Student: Which surface of the target does this antibody cover? The target is the bacterial large ribosomal subunit protein uL5, and the binder is an Fv with two chains, VH and VL.
Target sequence: MSALQQFNKEIVPALKEKLGVKNIHSVPRIEKVVVSVGIGSLATRKSVKDFDEFEKNLIKITGQKPTLIKSRKSISNFKLREGMPVMYKVTLRRARAYDFLARFVKVVLPRLRDFSGLSSKSFDQKGNMNIGLVNYNIFPELNVDDVNTPMGLQITIVTSTTSTERSKALLQELGLLFK
Starting binder: VH: QVQLVQSGAEVKKPGSSVKVSCKASGGIFSNPAFGWVRQAPGQGLEWVGSVIPNFGLTNYARKFQGRVTITADKSSNIAYMELTSLRFEDTAVYYCARVHVTFDPDTDAFILRGVDVWGQGTTVTVSS VL: QSALTQPPSASGSPGQSVTISCTGTYNNIGKYNYVSWYQQHAGKVPKLMIFEVNKRPSGVPDRFSGSKSGNTASLTVSGLQAEDEADYYCSSLDDELDIWVFGGGTKLTVL

Predicted structure:
């Protein structure tokens, strides 16, 4: 049974009851999972001209070809030269998002030493969860030979609700441990 | 718990440089941002700049642009702030800070949400 | 001059409430909900009391509260106690300056 099928069959009814929601369509769901690898430090050092390793590794981890994101004018804290490569990004939706989260919870997280749960402070103002990993070599899809340059990886989980309470309940039912 | 331990006090001459280190220990997020804030004697707090090590992203207050370099080593969890061409006005306590960061996938932007852990401070004195 | 304006001082008697204002512009406090408040006792490092306008970190008493209206943020300390005597700084993201900015600070005195 796929992770999306399990969600629809088992988790949605449990969430409906837990949250006291009358309409099953009001139960929070995963909208997308954004997986990104930061490459800005390599671009600024100019020591690595070919970023193929990071693209290939993201394909192995996610099953989907990433998009190269270049810097542009920003209204946030961080400004880079326009057009400079910043990261590779993969946006996973529907079945692929749920399958990725299931592998992340069941396989990747148990391999982290000293992981004792996620902090509620990792939710943003829109109810999204941000998880950072120092090195993406923890993913079992990658061999020792695949990783010549260790890179950090960010996972952003976008839910259908802006309520942190409802987003946390959803993620807990999907198997994420919170402190 | 996250702790930030900074290098010791420095006495420097005008025109020279200083490099302050900040080591994070104890449960730091894998994608932290490090910020630097200074406080001149009897004055308020002033933002110097920040770095997000996982993405190699830096941001500097315009006042320090061209004179400050903020770096970090992910493997050792050490952040550095180097300030060059020191002036008498640079005399201050320099605080290392751990900053909450979120990524907004709608705008592809990183948002610094506030300082939750402060280092003990490093006094830098610029005198002849 | 600070990008965010705070009164230089505020005072109250034990048990009373005191509100400290922090006035900016649309490009900082008005536009963003990233207002933070820091408490600093003399000779000590600052401590985060409020973040994202009105959220309280674990370990901060609920008598500390935050709000904003338009371009002005406010920190309210109710049930004032002697240990609340400190300097208080607001901060916000600022689009025009492209950095975090701090207010000039408010010295809170408990009478």
């Amino acid at each position: 049974m796929s992770a999306l099928q399990q969600f629809n069959k088992e988790i949605v009814p449990a969430l409906k009851e837990k949250l006291g929601v009358k309409n099953i369509h009001s139960v929070p769901r995963i909208e997308k999972v954004v997986v990104s690898v930061g490459i800005g430090s390599l671009a600024t050092r100019k020591s690595v001209k070919d970023f193929d390793e990071f693209e290939k590794n993201l394909i192995k981890i996610t099953g989907q070809k990433p998009t190269l994101i270049k810097s542009r004018k920003s209204i946030s804290n961080f400004k880079l030269r326009e057009g400079m490569p910043v990261m590779y990004k993969v946006t996973l939706r529907r079945a692929r998002a749920y399958d990725f989260l299931a592998r992340f919870v069941k396989v990747v997280l148990p391999r982290l030493r000293d992981f004792s749960g996620l902090s509620s402070k990792s939710f943003d103002q829109k109810g999204n969860m941000n998880i950072g990993l120092v090195n993406y070599n923890i993913f079992p899809e990658l061999n020792v030979d695949d990783v010549n340059t260790p890179m950090g990886l960010q996972i952003t989980i976008v839910t259908s609700t802006t309520s942190t309470e409802r987003s946390k309940a959803l993620l807990q039912e999907l198997g994420l441990l919170f402190k | 718990q996250v702790q930030l331990v900074q290098s010791g006090a420095e006495v420097k001459k005008p025109g020279s440089s200083v490099k302050v280190s900040c080591k994070a220990s104890g449960g730091i997020f894998s994608n932290p941002a490090f910020g630097w804030v200074r406080q001149a004697p009897g004055q308020g707090l002033e933002w110097v700049g920040s770095v997000i090590p996982n993405f190699g992203l830096t941001n500097y207050a315009r006042k320090f642009q061209g004179r400050v370099t903020i770096t970090a080593d992910k493997s050792s969890n050490i952040a550095y702030m180097e300030l060059t061409s020191l002036r008498f006005e640079d005399t201050a306590v320099y605080y290392c800070a751990r900053v909450h960061v979120t990524f907004d996938p709608d705008t592809d932007a990183f948002i610094l949400r506030g300082v939750d852990v402060w280092g003990q401070g490093t006094t830098v004195t610029v005198s002849s | 001059q600070s990008a965010l304006t705070q009164p230089p001082s505020a005072s109250g008697s034990p048990g009373q409430s005191v509100t400290i204002s922090c006035t900016g512009t649309y490009n900082n406090i008005g536009k963003y909900n990233y207002v933070s408040w820091y408490q600093q006792h003399a000779g000590k490092v600052p401590k985060l009391m409020i973040f994202e306008v009105n959220k309280r970190p674990s370990g901060v008493p609920d008598r500390f509260s935050g709000s904003k209206s338009g371009n002005t943020a406010s920190l309210t300390v109710s049930g004032l106690q002697a240990e609340d005597e400190a300097d208080y700084y607001c901060s916000s993201l600022d689009d025009e300056l492209d950095i975090w900015v701090f207010g000039g600070g408010t010295k809170l005195t408990v009478l």

Tutor: It covers a face built from strands and loops, with some helix at the edge. Target Val37, Gly38, Phe78, Val86 and Met87 offer greasy contacts, while target Lys32, Lys89, Lys121 and Lys126 add positive charge. VH supplies most of the contacts, chiefly through CDR-H2 and CDR-H3, and VL touches the rim. Residue numbers simply count along each chain. Both the structures and the binding calls here come from prediction, not from measurement.

Student: Step 1 is VH Asn54Val, in CDR-H2. What does it do?

Tutor: Predicted binding is reduced, so the start remains the running best. Asn54 only grazes target Gly38, Leu133, Val134, Gly152 and Leu153, and Val54 has no reliably modelled position. Valine cannot replace the polar amide of asparagine, which may be why it suits this spot less.

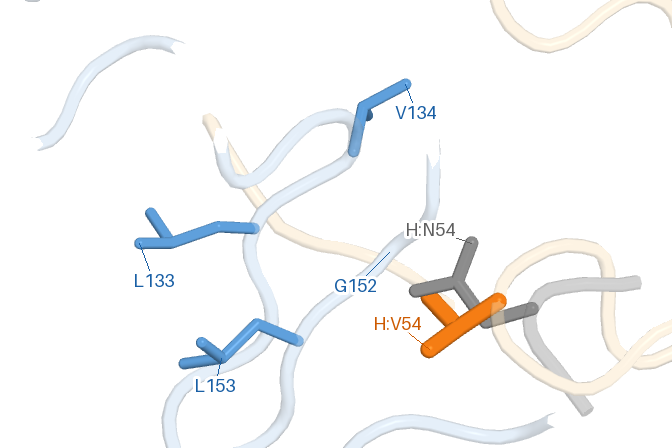
Close-up of VH Asn54Val, old side chain gray and new one orange, with target Leu133, Val134, Gly152 and Leu153 in blue. Throughout, dashed lines are the polar contacts of just the one model drawn; a bond that most other predictions lack is treated as absent in the text.

Student: Step 2 stays in CDR-H2 with VH Gly56Ser. How does that compare?

Tutor: Predicted binding is improved, and this design becomes the running best. Gly56 has only a slight contact with target Ser41; Ser56 sits firmly against it. Elsewhere, VH Ile28 now packs against target Leu112, and VL Phe51 against target Lys121. A small polar side chain probably suits this small polar neighbor better than none.

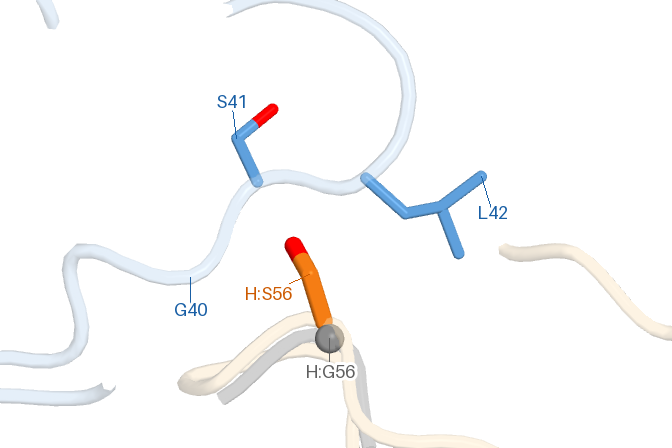
Close-up of VH Gly56Ser beside target Gly40, Ser41 and Leu42.

Student: Step 3 combines VH Ile52Phe in CDR-H2 + VH Val101His in CDR-H3. What is the result?

Tutor: Predicted affinity is much lower, and the Ser56 design stays the running best. Before the change, Ile52 packs against target Phe78 and Val101 lightly touches target Asn130 and Gln154. Neither replacement is placed with confidence. Phenylalanine is bulkier than isoleucine and histidine more polar than valine, so either could be the problem; the pair cannot say which.

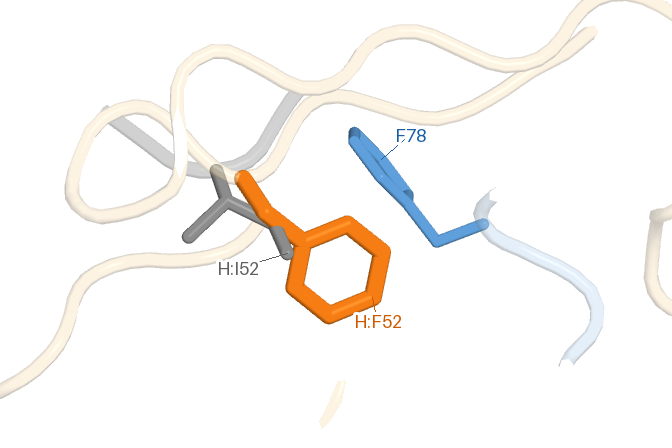
Close-up of VH Ile52Phe, laid onto the earlier design's pose, with target Phe78.

Student: Step 4 pairs VH Asn54His with VH Phe110Asn, which is in CDR-H3. Where does that land?

Tutor: Well below the running best, which is kept: predicted binding is strongly reduced. In the running best, the Asn54 side chain hydrogen-bonds to the backbone of target Leu133 and rests on target Gly152, while the backbone of Phe110 hydrogen-bonds to target Ser76. The model places neither His54 nor Asn110 dependably. Both positions change at once, so the blame stays shared.

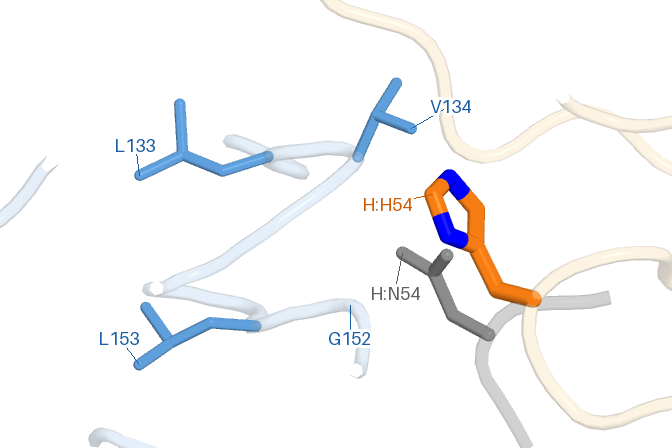
Close-up of VH Asn54His with target Leu133, Val134, Gly152 and Leu153.

Student: Step 5 is VH Asn54Asp, by itself. Does the outcome differ?

Tutor: Predicted binding is again greatly reduced, and the running best is unchanged. Aspartate is close to asparagine in size, yet its modelled position is not trustworthy, and the contacts with target Leu133 and Gly152 are no longer supported. Valine, histidine and aspartate all lack asparagine's neutral amide, which is the likeliest common thread. Here, unlike in step 4, the mutation at position 54 stands alone.

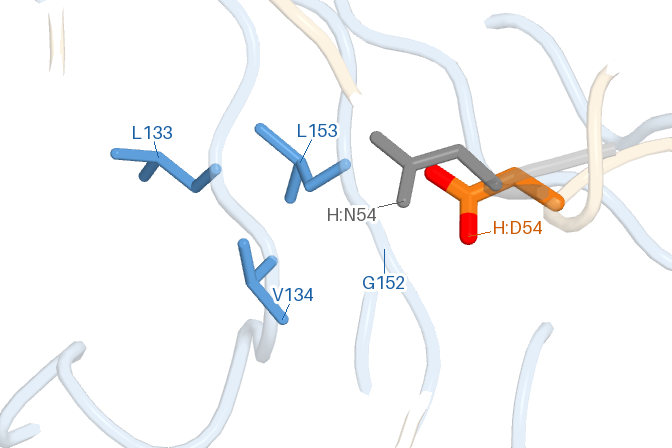
Close-up of VH Asn54Asp, laid onto the earlier design's pose, near target Leu133, Val134, Gly152 and Leu153.

Student: Step 6 is VH Phe55Asp + VH Leu57Phe, both in CDR-H2. What follows?

Tutor: A much lower predicted affinity, so the Ser56 design carries on. Phe55 lies across target Ser36, Val37, Gly38, Met87 and Gln154, and Leu57 covers target Phe78 and Leu80. After the mutations, neither side chain has a confident placement. A charged aspartate is a poor match for the greasy part of this patch, which may explain some of the loss, but the effect of Leu57Phe cannot be separated.

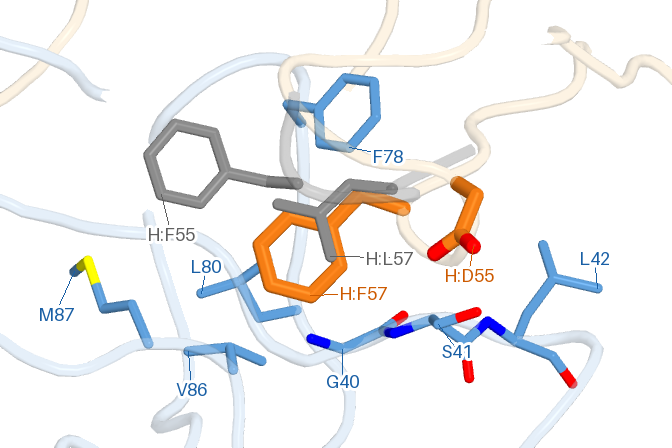
Close-up of VH Phe55Asp + Leu57Phe, laid onto the earlier design's pose, with target Gly40, Ser41, Leu42, Phe78, Leu80, Val86 and Met87.

Student: Step 7 changes CDR-H3 twice, VH Phe110Trp + VH Leu112Glu. What happens?

Tutor: Predicted binding drops sharply, and the running best holds. Phe110 contributes a backbone hydrogen bond to target Ser76, and Leu112 packs against target Asn77 and Phe78. Both contacts lose their confident modelling. Putting a charge where leucine meets target Phe78 is a plausible cause, though Phe110Trp may contribute too.

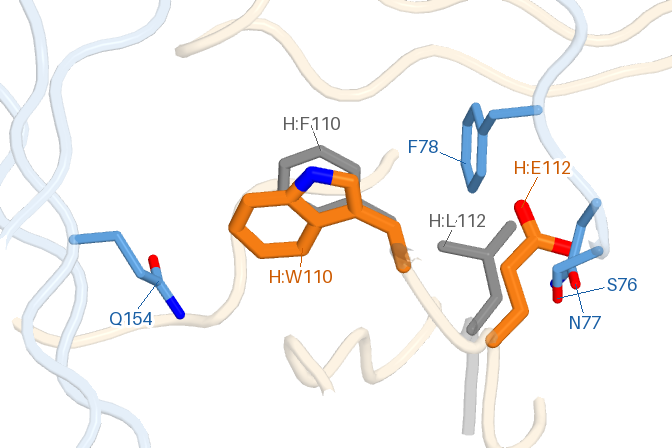
Close-up of VH Phe110Trp + Leu112Glu with target Ser76, Asn77, Phe78 and Gln154.

Student: Step 8 is VH Thr102Arg, also in CDR-H3. How does it fare?

Tutor: Predicted affinity is far lower, so this one is not carried forward. Thr102 fits against target Asp124 and Asn130, whereas the position of Arg102 is too uncertain to read. Opposite charges could have favored arginine beside target Asp124, so its much greater size is the more likely difficulty.

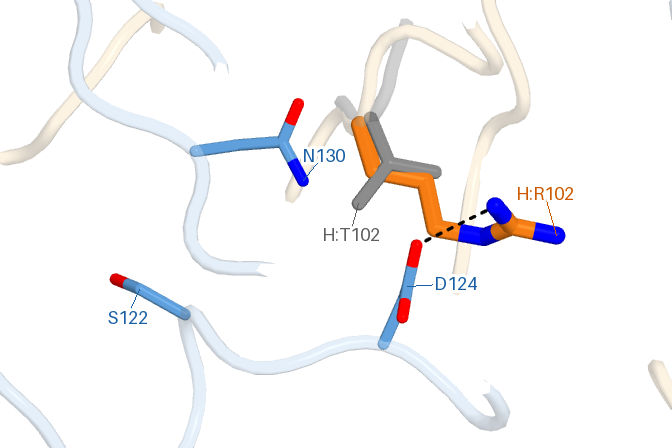
Close-up of VH Thr102Arg with target Ser122, Asp124 and Asn130.

Student: Step 9 is VH Arg113Ile, further along CDR-H3. And its outcome?

Tutor: Predicted binding is reduced, though less drastically than in step 8; the running best stays. The Arg113 side chain hydrogen-bonds to the backbone of target Lys121 and Phe123. Ile113 keeps just a faint touch on target Phe123, and being nonpolar it cannot restore those bonds. VH Phe55 also loses its packing on target Val37, and VH Thr102 loses target Asn130.

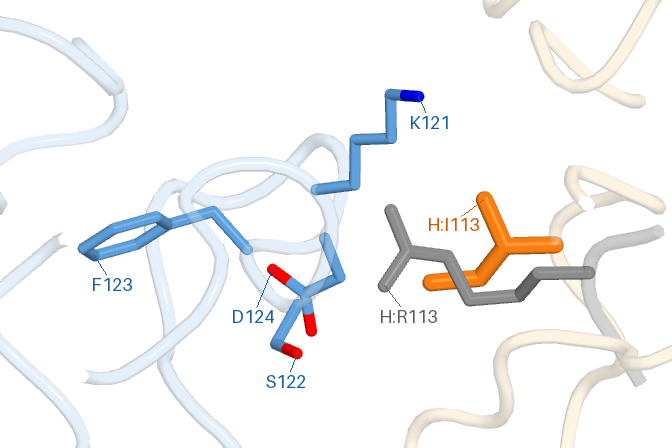
Close-up of VH Arg113Ile with target Lys121, Ser122, Phe123 and Asp124.

Student: Step 10 touches both chains: VH Ser50Asn in CDR-H2 + VL Tyr32Ile in CDR-L1. What changes?

Tutor: Predicted binding is essentially unchanged, and the Ser56 design remains the running best. Ser50 makes only a light contact with target Phe78, and the Tyr32 side chain hydrogen-bonds to the backbone of target Ile75. Neither replacement makes a lasting contact. The packing of VH Ile28 and VL Phe51 gained in step 2 disappears as well. Why these losses cost so little is not clear from the contacts.

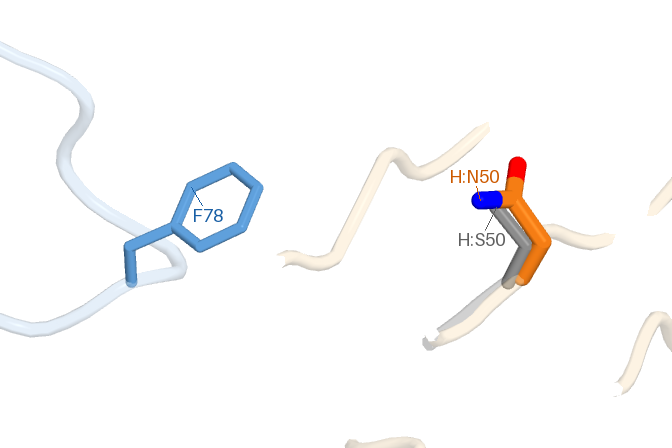
Close-up of VH Ser50Asn with target Phe78.

Student: Step 11 returns to that light-chain position with VL Tyr32Glu. Same story?

Tutor: No, predicted affinity is much lower, and the running best is kept. Glu32 has no dependable placement near target Ile75. Losing tyrosine's hydrogen bond is a weak explanation, since Ile32 loses it too without a clear penalty in step 10. The negative charge is the more likely trouble.

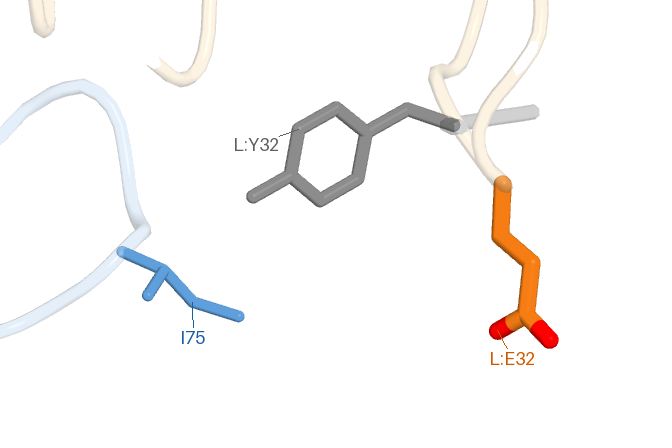
Close-up of VL Tyr32Glu, laid onto the earlier design's pose, with target Ile75.

Student: Step 12 is VL Asp98Gly, in CDR-L3. What does removing that side chain do?

Tutor: Almost nothing: predicted binding is about the same, so the running best does not change. Asp98 brushes target Ser74, Ser76, Asn77 and Lys79; Gly98 brushes target Asn77 and Phe78. VH Ile28 also loses its packing on target Leu112. With such slight contacts at the start, Asp98 probably has little to lose.

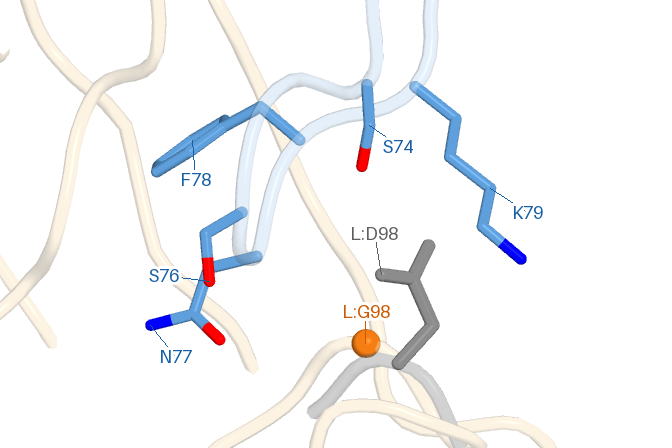
Close-up of VL Asp98Gly with target Ser74, Ser76, Asn77, Phe78 and Lys79.

Student: Step 13 joins VH Asn31Ile in CDR-H1 + VL Trp100Leu in CDR-L3. How does the pair do?

Tutor: Predicted binding is greatly improved, and this design becomes the running best. Oddly, position 31 has no stable target contact before or after, and Trp100 loses only a light touch on target Asn77. The gains lie elsewhere: backbone hydrogen bonds from VH Ile28 to target Val134, VH Pro105 to target Lys89 and VH Thr107 to target Arg72. Some contacts vanish, namely Phe55 with target Val37, and Thr102 and Phe103 with target Asn130. The contacts don't show how the mutations cause this, or which one matters.

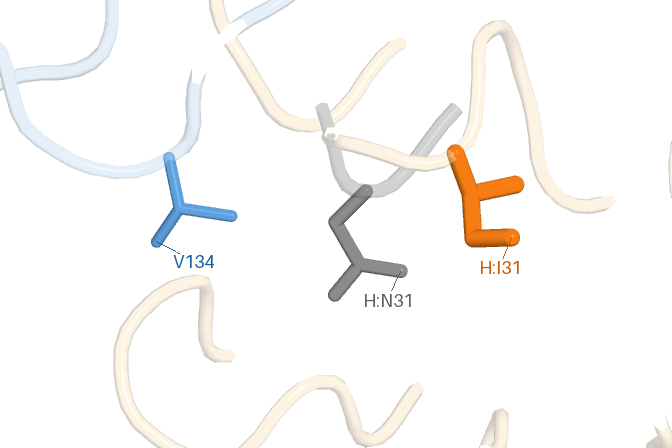
Close-up of VH Asn31Ile with target Val134.

Student: Step 14 is VH Ser30Gly in CDR-H1 + VH Asp116Arg in CDR-H3. What is predicted?

Tutor: Predicted affinity is lower, so the step 13 design stays the running best. Gly30 keeps the backbone hydrogen bond with target Gly132 but loses serine's packing on target Val134. Asp116 forms a salt bridge, a pairing of opposite charges, with target Lys121; Arg116 carries the same charge as that lysine and finds no stable partner. Ile28 and Phe29 also lose contacts, while Ser56 gains some with target Gly40 and Ser41. The charge reversal is a reasonable suspect, but the two mutations are not separated.

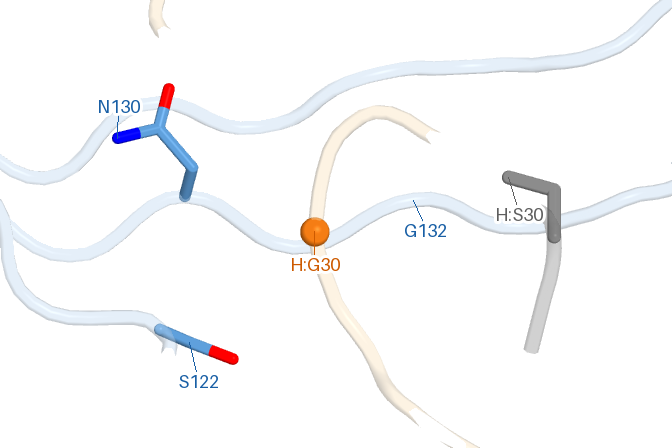
Close-up of VH Ser30Gly, the old binder laid onto the new pose, with target Ser122, Asn130 and Gly132.

Student: Step 15 is VH Asp108Tyr, in CDR-H3. What does it do?

Tutor: Predicted binding is severely reduced, and the step 13 design is retained. Tyr108 still packs on target Ile69, as Asp108 does, but the salt bridge with target Lys89 is gone. So are the backbone hydrogen bonds from Pro105 to target Lys89 and from Thr107 to target Arg72. Losing the negative charge beside a lysine is the likely root.

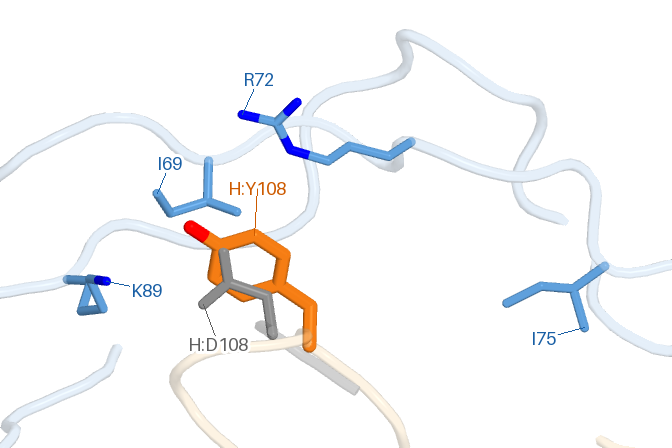
Close-up of VH Asp108Tyr with target Ile69, Arg72, Ile75 and Lys89.

Student: Which design stands at the end, and how does it differ from the start?

Tutor: The step 13 design is the overall best, with VH Gly56Ser, VH Asn31Ile and VL Trp100Leu. Its predicted binding is far better than the start's, though its modelled interface is only moderately confident.
Final binder: VH: QVQLVQSGAEVKKPGSSVKVSCKASGGIFSIPAFGWVRQAPGQGLEWVGSVIPNFSLTNYARKFQGRVTITADKSSNIAYMELTSLRFEDTAVYYCARVHVTFDPDTDAFILRGVDVWGQGTTVTVSS VL: QSALTQPPSASGSPGQSVTISCTGTYNNIGKYNYVSWYQQHAGKVPKLMIFEVNKRPSGVPDRFSGSKSGNTASLTVSGLQAEDEADYYCSSLDDELDILVFGGGTKLTVL

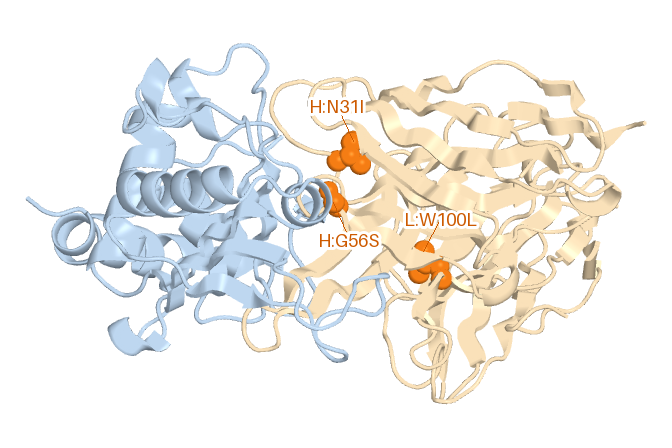
The whole final complex, target pale blue and binder pale orange, with the side chains that differ from the start as orange spheres.

Student: So what does this target want from a binder?

Tutor: The predictions favor a VH-led interface that matches each patch in kind. In CDR-H2, keep asparagine at 54, where every replacement tried does worse, and a small polar serine at 56 to meet target Ser41. Phe55 and Leu57 cover greasy ground around target Met87 and Phe78; aspartate at 55 looks unwise, though it was tried only alongside Leu57Phe. Ile52 and Leu112 also meet target Phe78, and the changes there fare badly, but only in pairs.

In CDR-H3, the predictions favor a negative charge at 108 for target Lys89, and arginine at 113 to reach the backbone of target Lys121 and Phe123. A small residue at 102 seems better than a bulky arginine. Asp116 probably helps by pairing with target Lys121, with the doubt that it changed together with Ser30.

VL is more forgiving, since Asp98 can become glycine at little predicted cost, but a negative charge at 32 is best avoided. The gain from Asn31Ile + Trp100Leu is worth keeping as a pair until each is tested alone. Broadly, avoid placing charge against the greasy patches, and avoid removing acidic side chains that face the target's lysines.